The chemical problem at this site is a mixed surface: a binder has to satisfy exposed β-strand backbone, cover aromatic and aliphatic side chains, and accommodate the charged groups among them. The target is a discoidin domain-containing protein from Leptolyngbyaceae, possibly just one domain of it, and the binder is a 67-residue miniprotein. All structures and binding effects here are computed estimates, untested by experiment.

Target: MTAGSYSTLTDGNATTGHGTNNGTTEWIEADFGQPKLVSSVTVGGGSIPSWGGVATYLNNRTIRYSNDRVNWTIAVNITGVTDSGATQFKKFTLDSPVSARYWRIFSSGYLATTEFKLE

Starting binder: QSFSNDVVTIRIGGKEYAISPNDPESIRRFKEAAKREGKSDPRYRALFVAAFRLLNLFSDGKPFPLD

Modelled complex:
């Protein structure tokens, strides 16, 4: 039973407030064509040097996975990323490896990252 | 290893752009979108760069240049 797919996904205005009201979500998705076993995810925080140091925007964004692009499970709630200063990569090791076809770094509003790596 | 059926998709500003290493037209359109959207919002250029870097991992680490 996919219990998570029917309650939290339909409450579009309770958790994010902005992106779910206007369809203004932002994300990067990898479709591996078949399930991929992922043990860790790396994101890139800091300033974007090619733009005079414009900050990334990563905290409280999520890494999500799915096998159908409809029902999504959160693997990581991104925290502890320094969004200014020198570029820093932050790696999140999953408690257990997850096998899934579709992977996203997801925001219900704005997203700015310099890296999205799945290992 | 090259995984030829991999697809990277980005959603920004209510628009979606997809790229596959096996689809030259998707590569052309994605690069054109990256140039256009990157002019309108510097954040979008960063997201397109991150997407290209993700695609390069599918391509066994070989660079996929942004023109």
């Amino acid at each position: 039973m996919t219990a998570g797919s029917y309650s939290t996904l339909t409450d579009g205005n309770a958790t994010t407030g902005h992106g779910t009201n206007n369809g203004t979500t932002e994300w990067i998705e990898a479709d591996f064509g078949q399930p991929k076993l992922v043990s860790s995810v790396t994101v890139g925080g800091g300033s974007i040097p090619s733009w005079g140091g414009v900050a990334t925007y990563l905290n409280n964004r999520t890494i999500r996975y799915s096998n159908d692009r409809v029902n999504w499970t959160i693997a990581v709630n991104i925290t502890g990323v320094t969004d200014s200063g020198a570029t820093q990569f932050k790696k999140f090791t999953l408690d257990s490896p997850v096998s899934a076809r579709y992977w996203r770094i997801f925001s219900s509003g704005y997203l700015a990252t310099t890296e999205f790596k799945l290992e | 290893q090259s995984f030829s059926n991999d697809v990277v998709t980005i959603r920004i500003g209510g628009k979606e752009y997809a790229i596959s290493p096996n689809d030259p037209e998707s590569i052309r359109r994605f690069k054109e979108a990256a140039k256009r959207e990157g002019k309108s919002d510097p954040r979008y250029r960063a997201l397109f760069v991150a997407a290209f870097r993700l695609l390069n991992l599918f391509s066994d680490g070989k660079p996929f240049p942004l023109d």

Initially, the binder's first strand pairs with the target's backbone at Trp27, Glu29 and Asp31, while its second helix runs from target Trp51 toward Phe32. Each step modifies the parent sequence, meaning the best design so far, and substitutions carry forward only if the step improves on it.

## Step 1: D6A/F58Q

After D6A/F58Q, the binder is predicted to gain affinity over the parent sequence. Binder loop position 6 still rests against target Phe32, now without a charge. On the helix, Gln58 keeps the old phenylalanine's contact with Phe32 and adds a hydrogen bond to the target's Leu118 backbone, although binder positions 54 and 58 both lose Ala30. Either the new bond or the removal of a carboxylate beside an aromatic ring could help. Both substitutions carry forward.

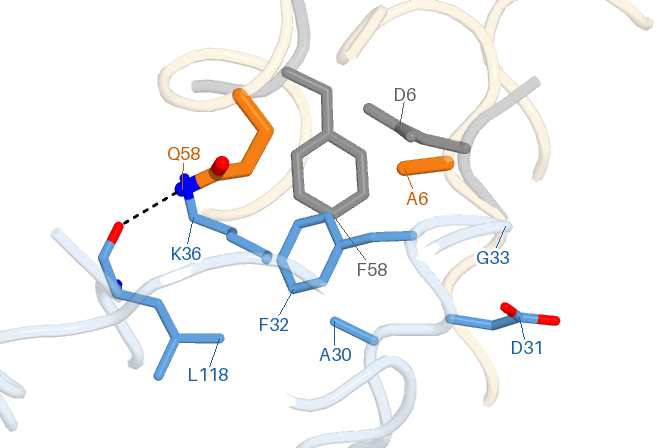
D6A/F58Q near target Ala30, Phe32 and Leu118, with old side chains gray, new ones orange and target residues blue. Dashes in these pictures mark polar contacts in a single prediction; some don't hold up in repeat predictions, and the text doesn't count them.

## Step 2: I12V/L57Q

I12V/L57Q probably makes little difference to binding. Binder strand position 12 only grazes target Glu26 with either side chain. Gln57 keeps the leucine's contact with target Lys117 and adds hydrogen bonds to the backbone of Phe116 and Leu118, while binder Phe3 picks up Gln34. The new bonds may merely repay the cost of taking those polar groups out of water. The parent sequence stays.

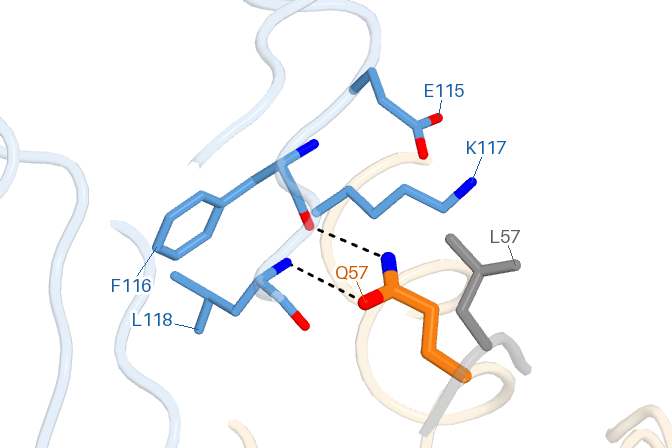
L57Q beside target Phe116, Lys117 and Leu118.

## Step 3: V8Y/Y44D

With V8Y/Y44D, the modeled association seems to deteriorate sharply. Binder Tyr8 touches target Ala30 just as valine does, despite its bulk. On the helix, Asp44 replaces a hydrogen bond to target Glu26 with a nearby like charge. Binder Arg43 loses its bond to the Leu111 backbone, and both it and Leu47 lose Ala112. Repulsion is a plausible cause, though crowding by Tyr8 may contribute.

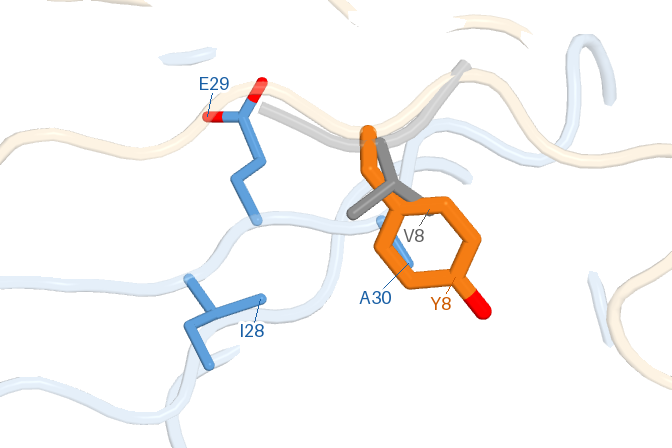
V8Y beside target Ile28, Glu29 and Ala30.

## Step 4: E16D/A18S/L57Q

The short version for E16D/A18S/L57Q: likely better binding, by prediction. On the binder's second strand, the shorter Asp16 mostly withdraws from target Trp27, and position 18 has no consistent contact before or after. Gln57 lies against target Lys117, this time without the backbone bonds, and binder Phe3 again gains Gln34. The contacts do not clearly explain the gain, and L57Q also appears in the neutral step 2. All three substitutions join the parent sequence.

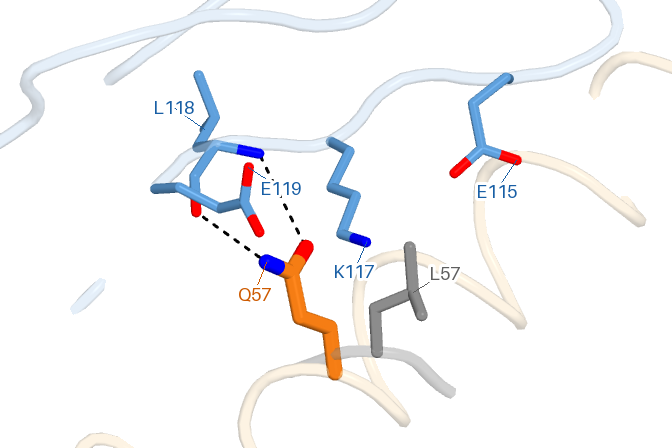
L57Q among target Glu115, Lys117, Leu118 and Glu119.

## Step 5: I12M/P42T/A50F

After I12M/P42T/A50F, the binder is expected to lose much affinity relative to the parent sequence. Binder Met12 reaches target Glu26 more fully, while Thr42 gives up most of the proline's contact with Trp51. Mid-helix, Ala50 sits against target Glu115, whereas Phe50 spreads across Ile28 and Thr113 through Phe116. The binder moves, and its Arg43 loses Leu111 and Ala112. The ring may be wedging the helix out of place.

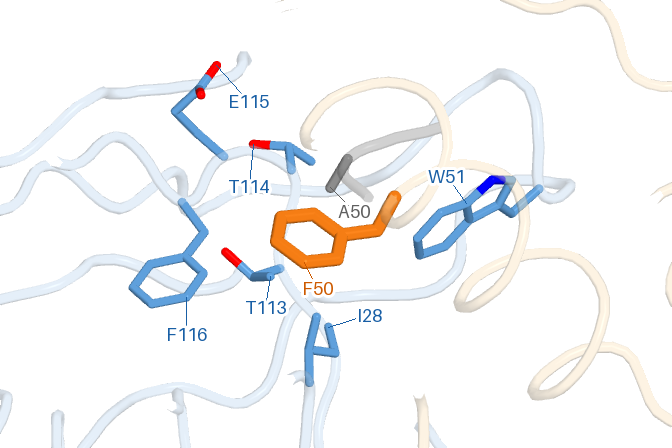
A50F against target Ile28 and Thr113 through Phe116.

## Step 6: F3N/G13D

F3N/G13D probably impairs binding in the model. Phe3, in the binder's N-terminal loop, covers target Phe32, Gln34, Pro35 and Lys36, but the small, polar Asn3 finds no lasting partner. Binder Asp13, like glycine, only skims target Thr24 and Glu26, yet it brings negative charge, and the bond from binder Tyr44 to Glu26 disappears. Both lost packing and repulsion could matter.

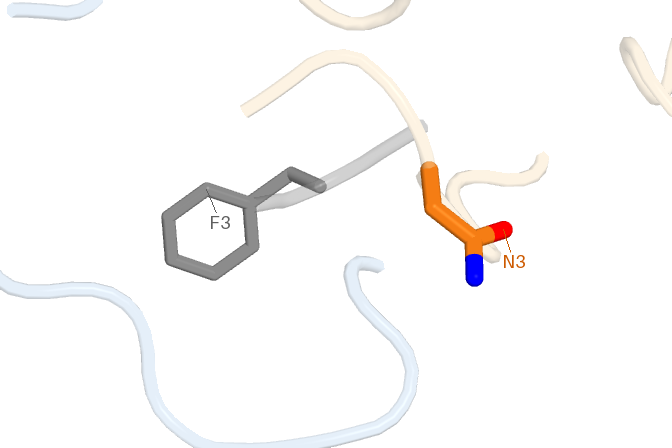
F3N, with the old binder overlaid on the new pose and no target residue near enough to draw.

## Step 7: F3L/R11M/L47F

With F3L/R11M/L47F, predicted association seems to weaken. Binder Leu3 retains only a glancing contact with target Gln34, suggesting that hydrophobicity alone cannot replace the ring. Met11 preserves the arginine's backbone pairing and packing with target Trp27. On the helix, Phe47 keeps target Leu111 but trades Ala112 for Ile28. Binder Arg43 gains a hydrogen bond to Tyr110, while Tyr44 loses its bond to Glu26.

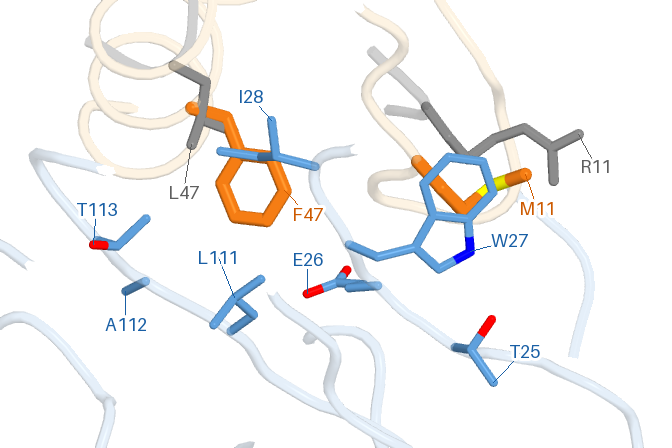
L47F/R11M near target Trp27, Ile28, Leu111 and Ala112.

## Step 8: L47F/R53E/Q57L

The short version for L47F/R53E/Q57L: likely worse binding, as modeled. Binder Phe47 again swaps target Ala112 for Ile28, and Tyr44 again releases Glu26. Glu53 turns the arginine's salt bridge with target Glu115 into a meeting of negative charges, while Leu57 keeps the contact with Lys117. The charge reversal is an obvious suspect, but it is not tested alone.

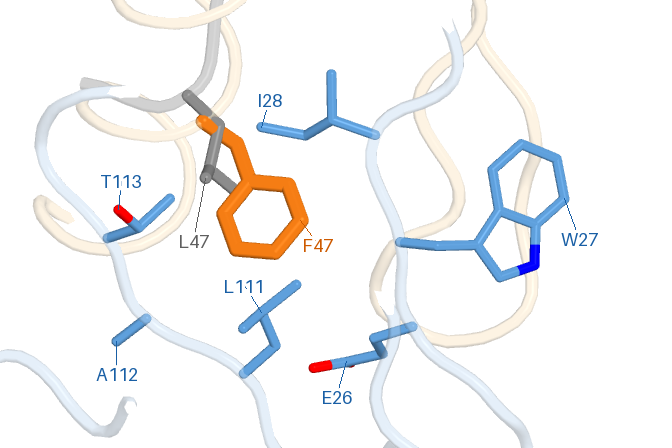
L47F between target Ile28, Leu111 and Ala112.

## Step 9: Q1F/R53F/L54Y

After Q1F/R53F/L54Y, computed affinity falls far below that of the parent sequence. Binder Phe1 reaches target Lys36, where glutamine only brushes Gln34 and Pro35. Phe53 forfeits the Glu115 salt bridge and hardly meets the target. Binder Tyr54 keeps the leucine's partners, Ala30 and Phe116, and adds Leu118. The binder repositions, with its Pro42 and Arg43 leaving Trp51, so the added aromatic surface apparently cannot replace what is lost.

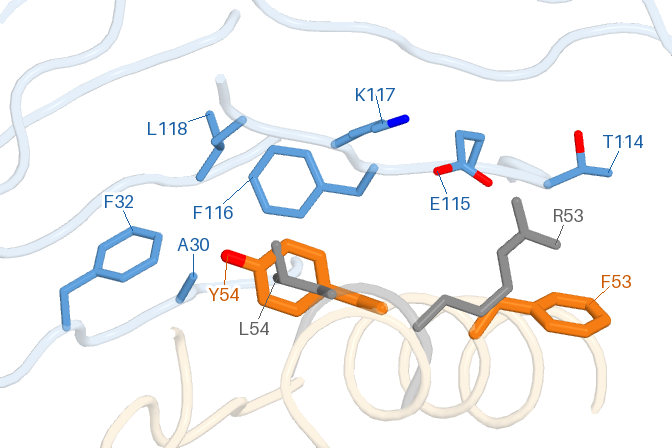
L54Y/R53F near target Ala30, Glu115, Phe116 and Leu118.

## Step 10: F3Y/R11L

F3Y/R11L is predicted to impair binding. Binder Tyr3 still lies against target Phe32, Gln34 and Lys36, and now hydrogen-bonds to the Pro35 backbone. Binder Leu11 keeps the strand pairing with Trp27 and adds Thr25. The only loss elsewhere is between binder Ala46 and target Ile48, so the contacts explain this result poorly.

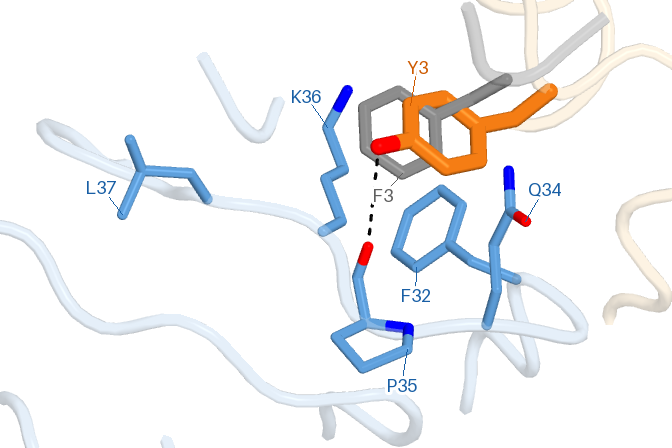
F3Y beside target Phe32, Gln34, Pro35 and Lys36.

## Step 11: G13D/S20R

With G13D/S20R, the computed association seems to deteriorate. Binder Asp13 remains at the fringe of target Thr24 and Glu26, loop position 20 has no regular partner as serine or arginine, and binder Gln58 gains a hydrogen bond to Lys36. Nothing here accounts for the decline, though both this step and step 6 put an acid near Glu26 and remove a glycine that the loop may need for flexibility.

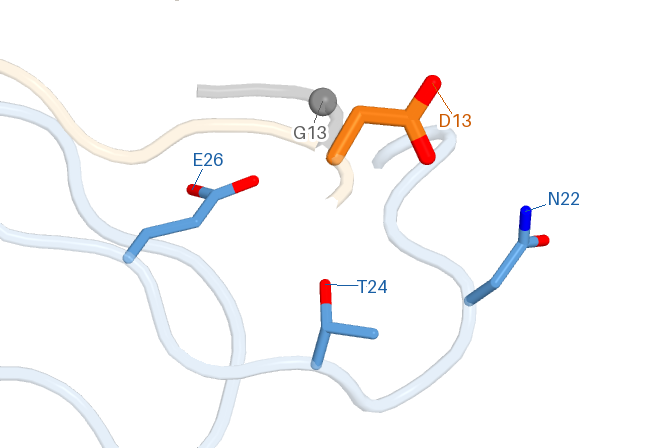
G13D near target Asn22, Thr24 and Glu26.

## Step 12: I10K/I12R

The short version for I10K/I12R: likely much worse binding, by prediction. Both isoleucines on the binder's first strand touch the target only lightly, around Glu26 to Ile28. Lys10 instead meets target Thr24, and Arg12 skims Asn22 and Thr24. The binder is displaced, and its Arg43 loses both the Glu26 salt bridge and Trp51. These hydrophobic positions may help hold the strand in place, a job that suits charged side chains poorly.

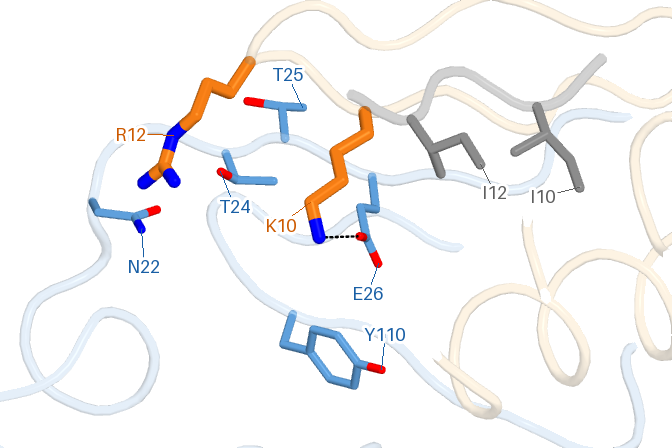
I12R/I10K near target Asn22, Thr24 and Glu26, with the old binder overlaid on the new pose.

## Step 13: Q1T/F3D/A50R

After Q1T/F3D/A50R, the binder is expected to show a large loss in affinity. Binder Thr1 drops the glutamine's light contacts, and Asp3 keeps just a trace of target Phe32. Arg50 looks productive, forming a salt bridge with target Glu115 and a hydrogen bond to the Thr114 backbone. However, the binder shifts, separating its Tyr44, Ala46 and Leu47 from Glu26, Ile48 and Ala112, respectively. As in step 5, position 50 may lack room for a large side chain.

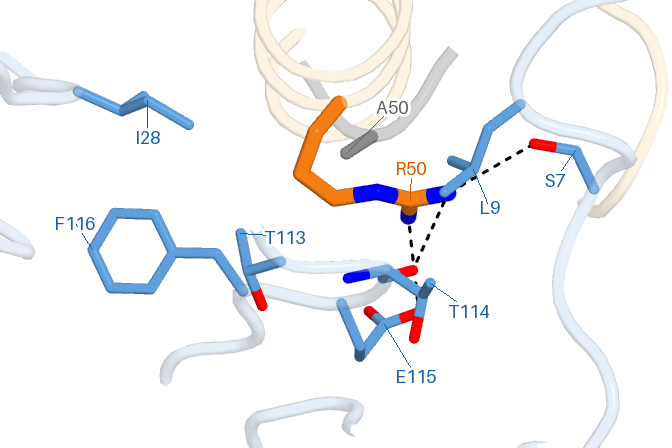
A50R against target Ile28, Thr114, Glu115 and Phe116.

## Step 14: I10M/R43Q

I10M/R43Q probably weakens binding in the model. Binder Met10 rests more firmly on target Ile28. Gln43 keeps the arginine's contacts with target Tyr110 and the Leu111 backbone and adds His18, but loses Trp51 and Ala112, and the Glu26 salt bridge becomes a hydrogen bond. Binder Tyr44 also releases Glu26. Arginine's charge and reach seem better suited to this acidic, aromatic corner.

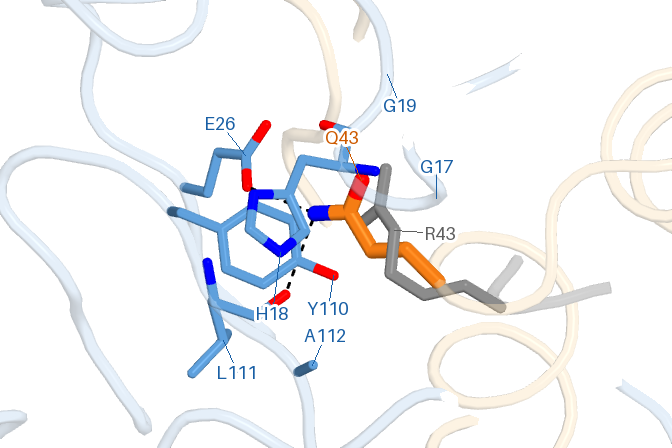
R43Q among target His18, Glu26, Tyr110 and Leu111.

## Step 15: F3I/L47F

With F3I/L47F, predicted association seems to decline. Binder Ile3 abandons the ring's patch except for slight contact with target Phe32. Binder Phe47 keeps Leu111 and reaches Trp27 and Ile28, but loses Ala112. As in both earlier L47F designs, binder Tyr44 loses its bond to Glu26, suggesting that the larger side chain disturbs its neighbors.

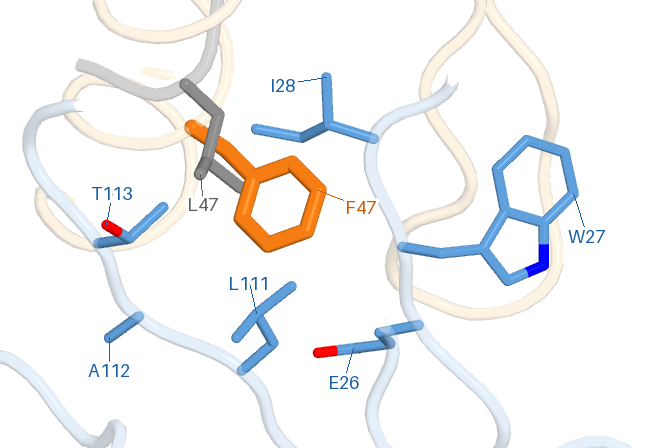
L47F beside target Trp27, Ile28, Leu111 and Ala112.

## Step 16: Q1Y/F3Y

The short version for Q1Y/F3Y: likely far worse binding, as computed. Neither binder tyrosine settles on the target, so the N-terminal contacts from Phe32 to Lys36 vanish. The binder also moves, its Ala46 leaving target Ile48 and its Leu47 leaving Ala112. Since Tyr3 can occupy the patch in step 10, Tyr1 or the combination may be what dislodges the loop.

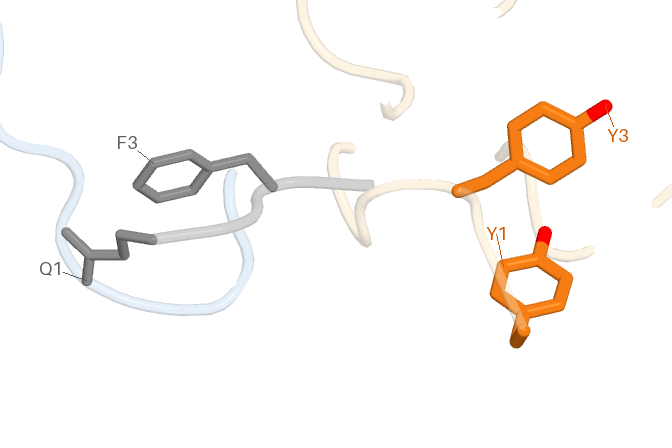
F3Y/Q1Y, with the old binder overlaid on the new pose and no target residue within drawing range.

## Step 17: Q1Y/D41V

After Q1Y/D41V, the binder is predicted to lose affinity relative to the parent sequence. Binder Tyr1 again finds no stable partner, and the unchanged Phe3 loses target Phe32, Gln34 and Lys36. In the loop before the second helix, Val41 exchanges a faint contact with target Trp51 for packing against His18, while binder Arg45 and Val49 gain Trp51. This fits the idea that Tyr1 unsettles the N-terminus, without isolating it.

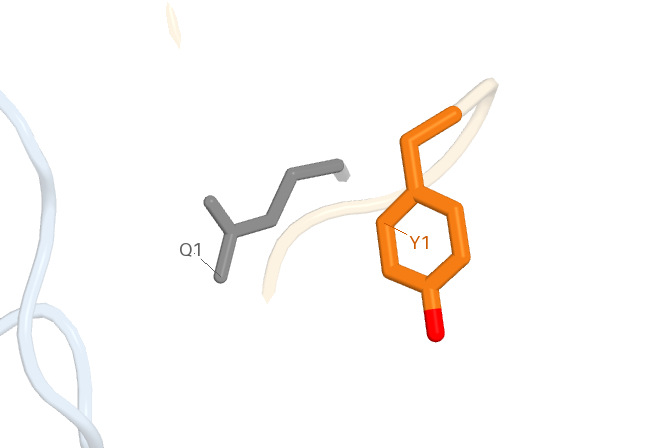
Q1Y, with the old binder overlaid on the new pose and no target residue close enough to show.

## Step 18: P42Y/L54V/Q57I

P42Y/L54V/Q57I probably impairs binding in the model. Binder Tyr42 keeps target Trp51 and adds Val54, and binder Ile57 adds Leu118 to its Lys117 contact. The shorter side chain at binder position 54 still meets Phe116 but no longer reaches Ala30. Binder Arg43, Tyr44 and Ala46 lose Trp51, Glu26 and Ile48, respectively, so new packing at the helix ends may come at the expense of its overall fit.

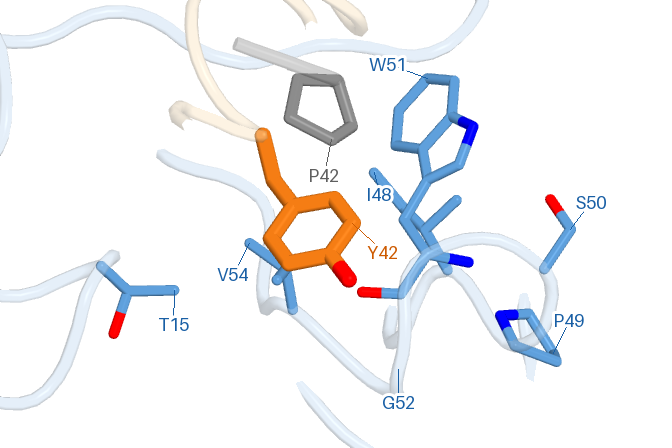
P42Y near target Ile48, Trp51 and Val54.

## What the predictions favor

The best design is the one from step 4, carrying D6A/E16D/A18S/L57Q/F58Q. It is predicted to bind far better than the starting binder, with a confidently modeled interface.

Final binder: QSFSNAVVTIRIGGKDYSISPNDPESIRRFKEAAKREGKSDPRYRALFVAAFRLLNQQSDGKPFPLD

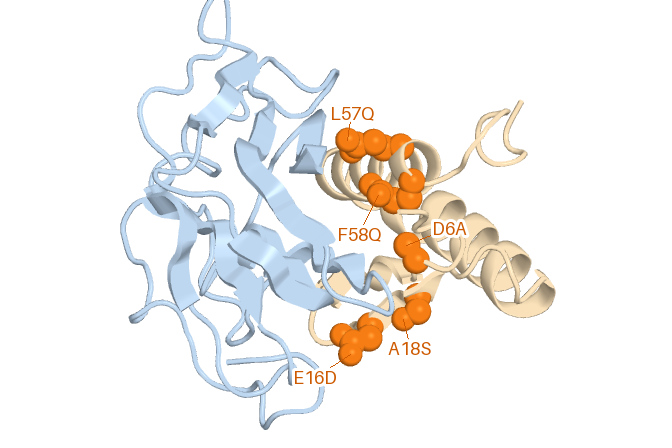
The final complex, with the target pale blue, the binder pale orange and the side chains that differ from the start as orange spheres.

Because every step combines substitutions, preferences at single positions are inferences. The predictions favor a binder strand whose Val7, Thr9 and Arg11 pair with the backbone of target Asp31, Glu29 and Trp27, with hydrophobic residues retained at 10 and 12. In the N-terminal loop, they favor phenylalanine at 3 over the target's Phe32 to Lys36 patch, and a small, neutral residue at 6.

Along the binder's helix, the models prefer Arg43 and Tyr44 at target Glu26, and Arg53 at Glu115. Close-fitting nonpolar residues fill in around them: binder Pro42 on Trp51, Ala46 on Ile48, Leu47 on Leu111 and Ala112, Ala50 on Glu115, and Leu54 on Ala30 and Phe116. Glutamines suit the helix end at 57 and 58, beside target Lys117 and Phe32.

The predictions argue against acids at binder positions 13, 44 and 53, positive charges at 10 and 12, an aromatic residue at 1 or 47, and bulk at 50. Extra contacts at one position tend not to pay off when the rest of the interface has to move to make room.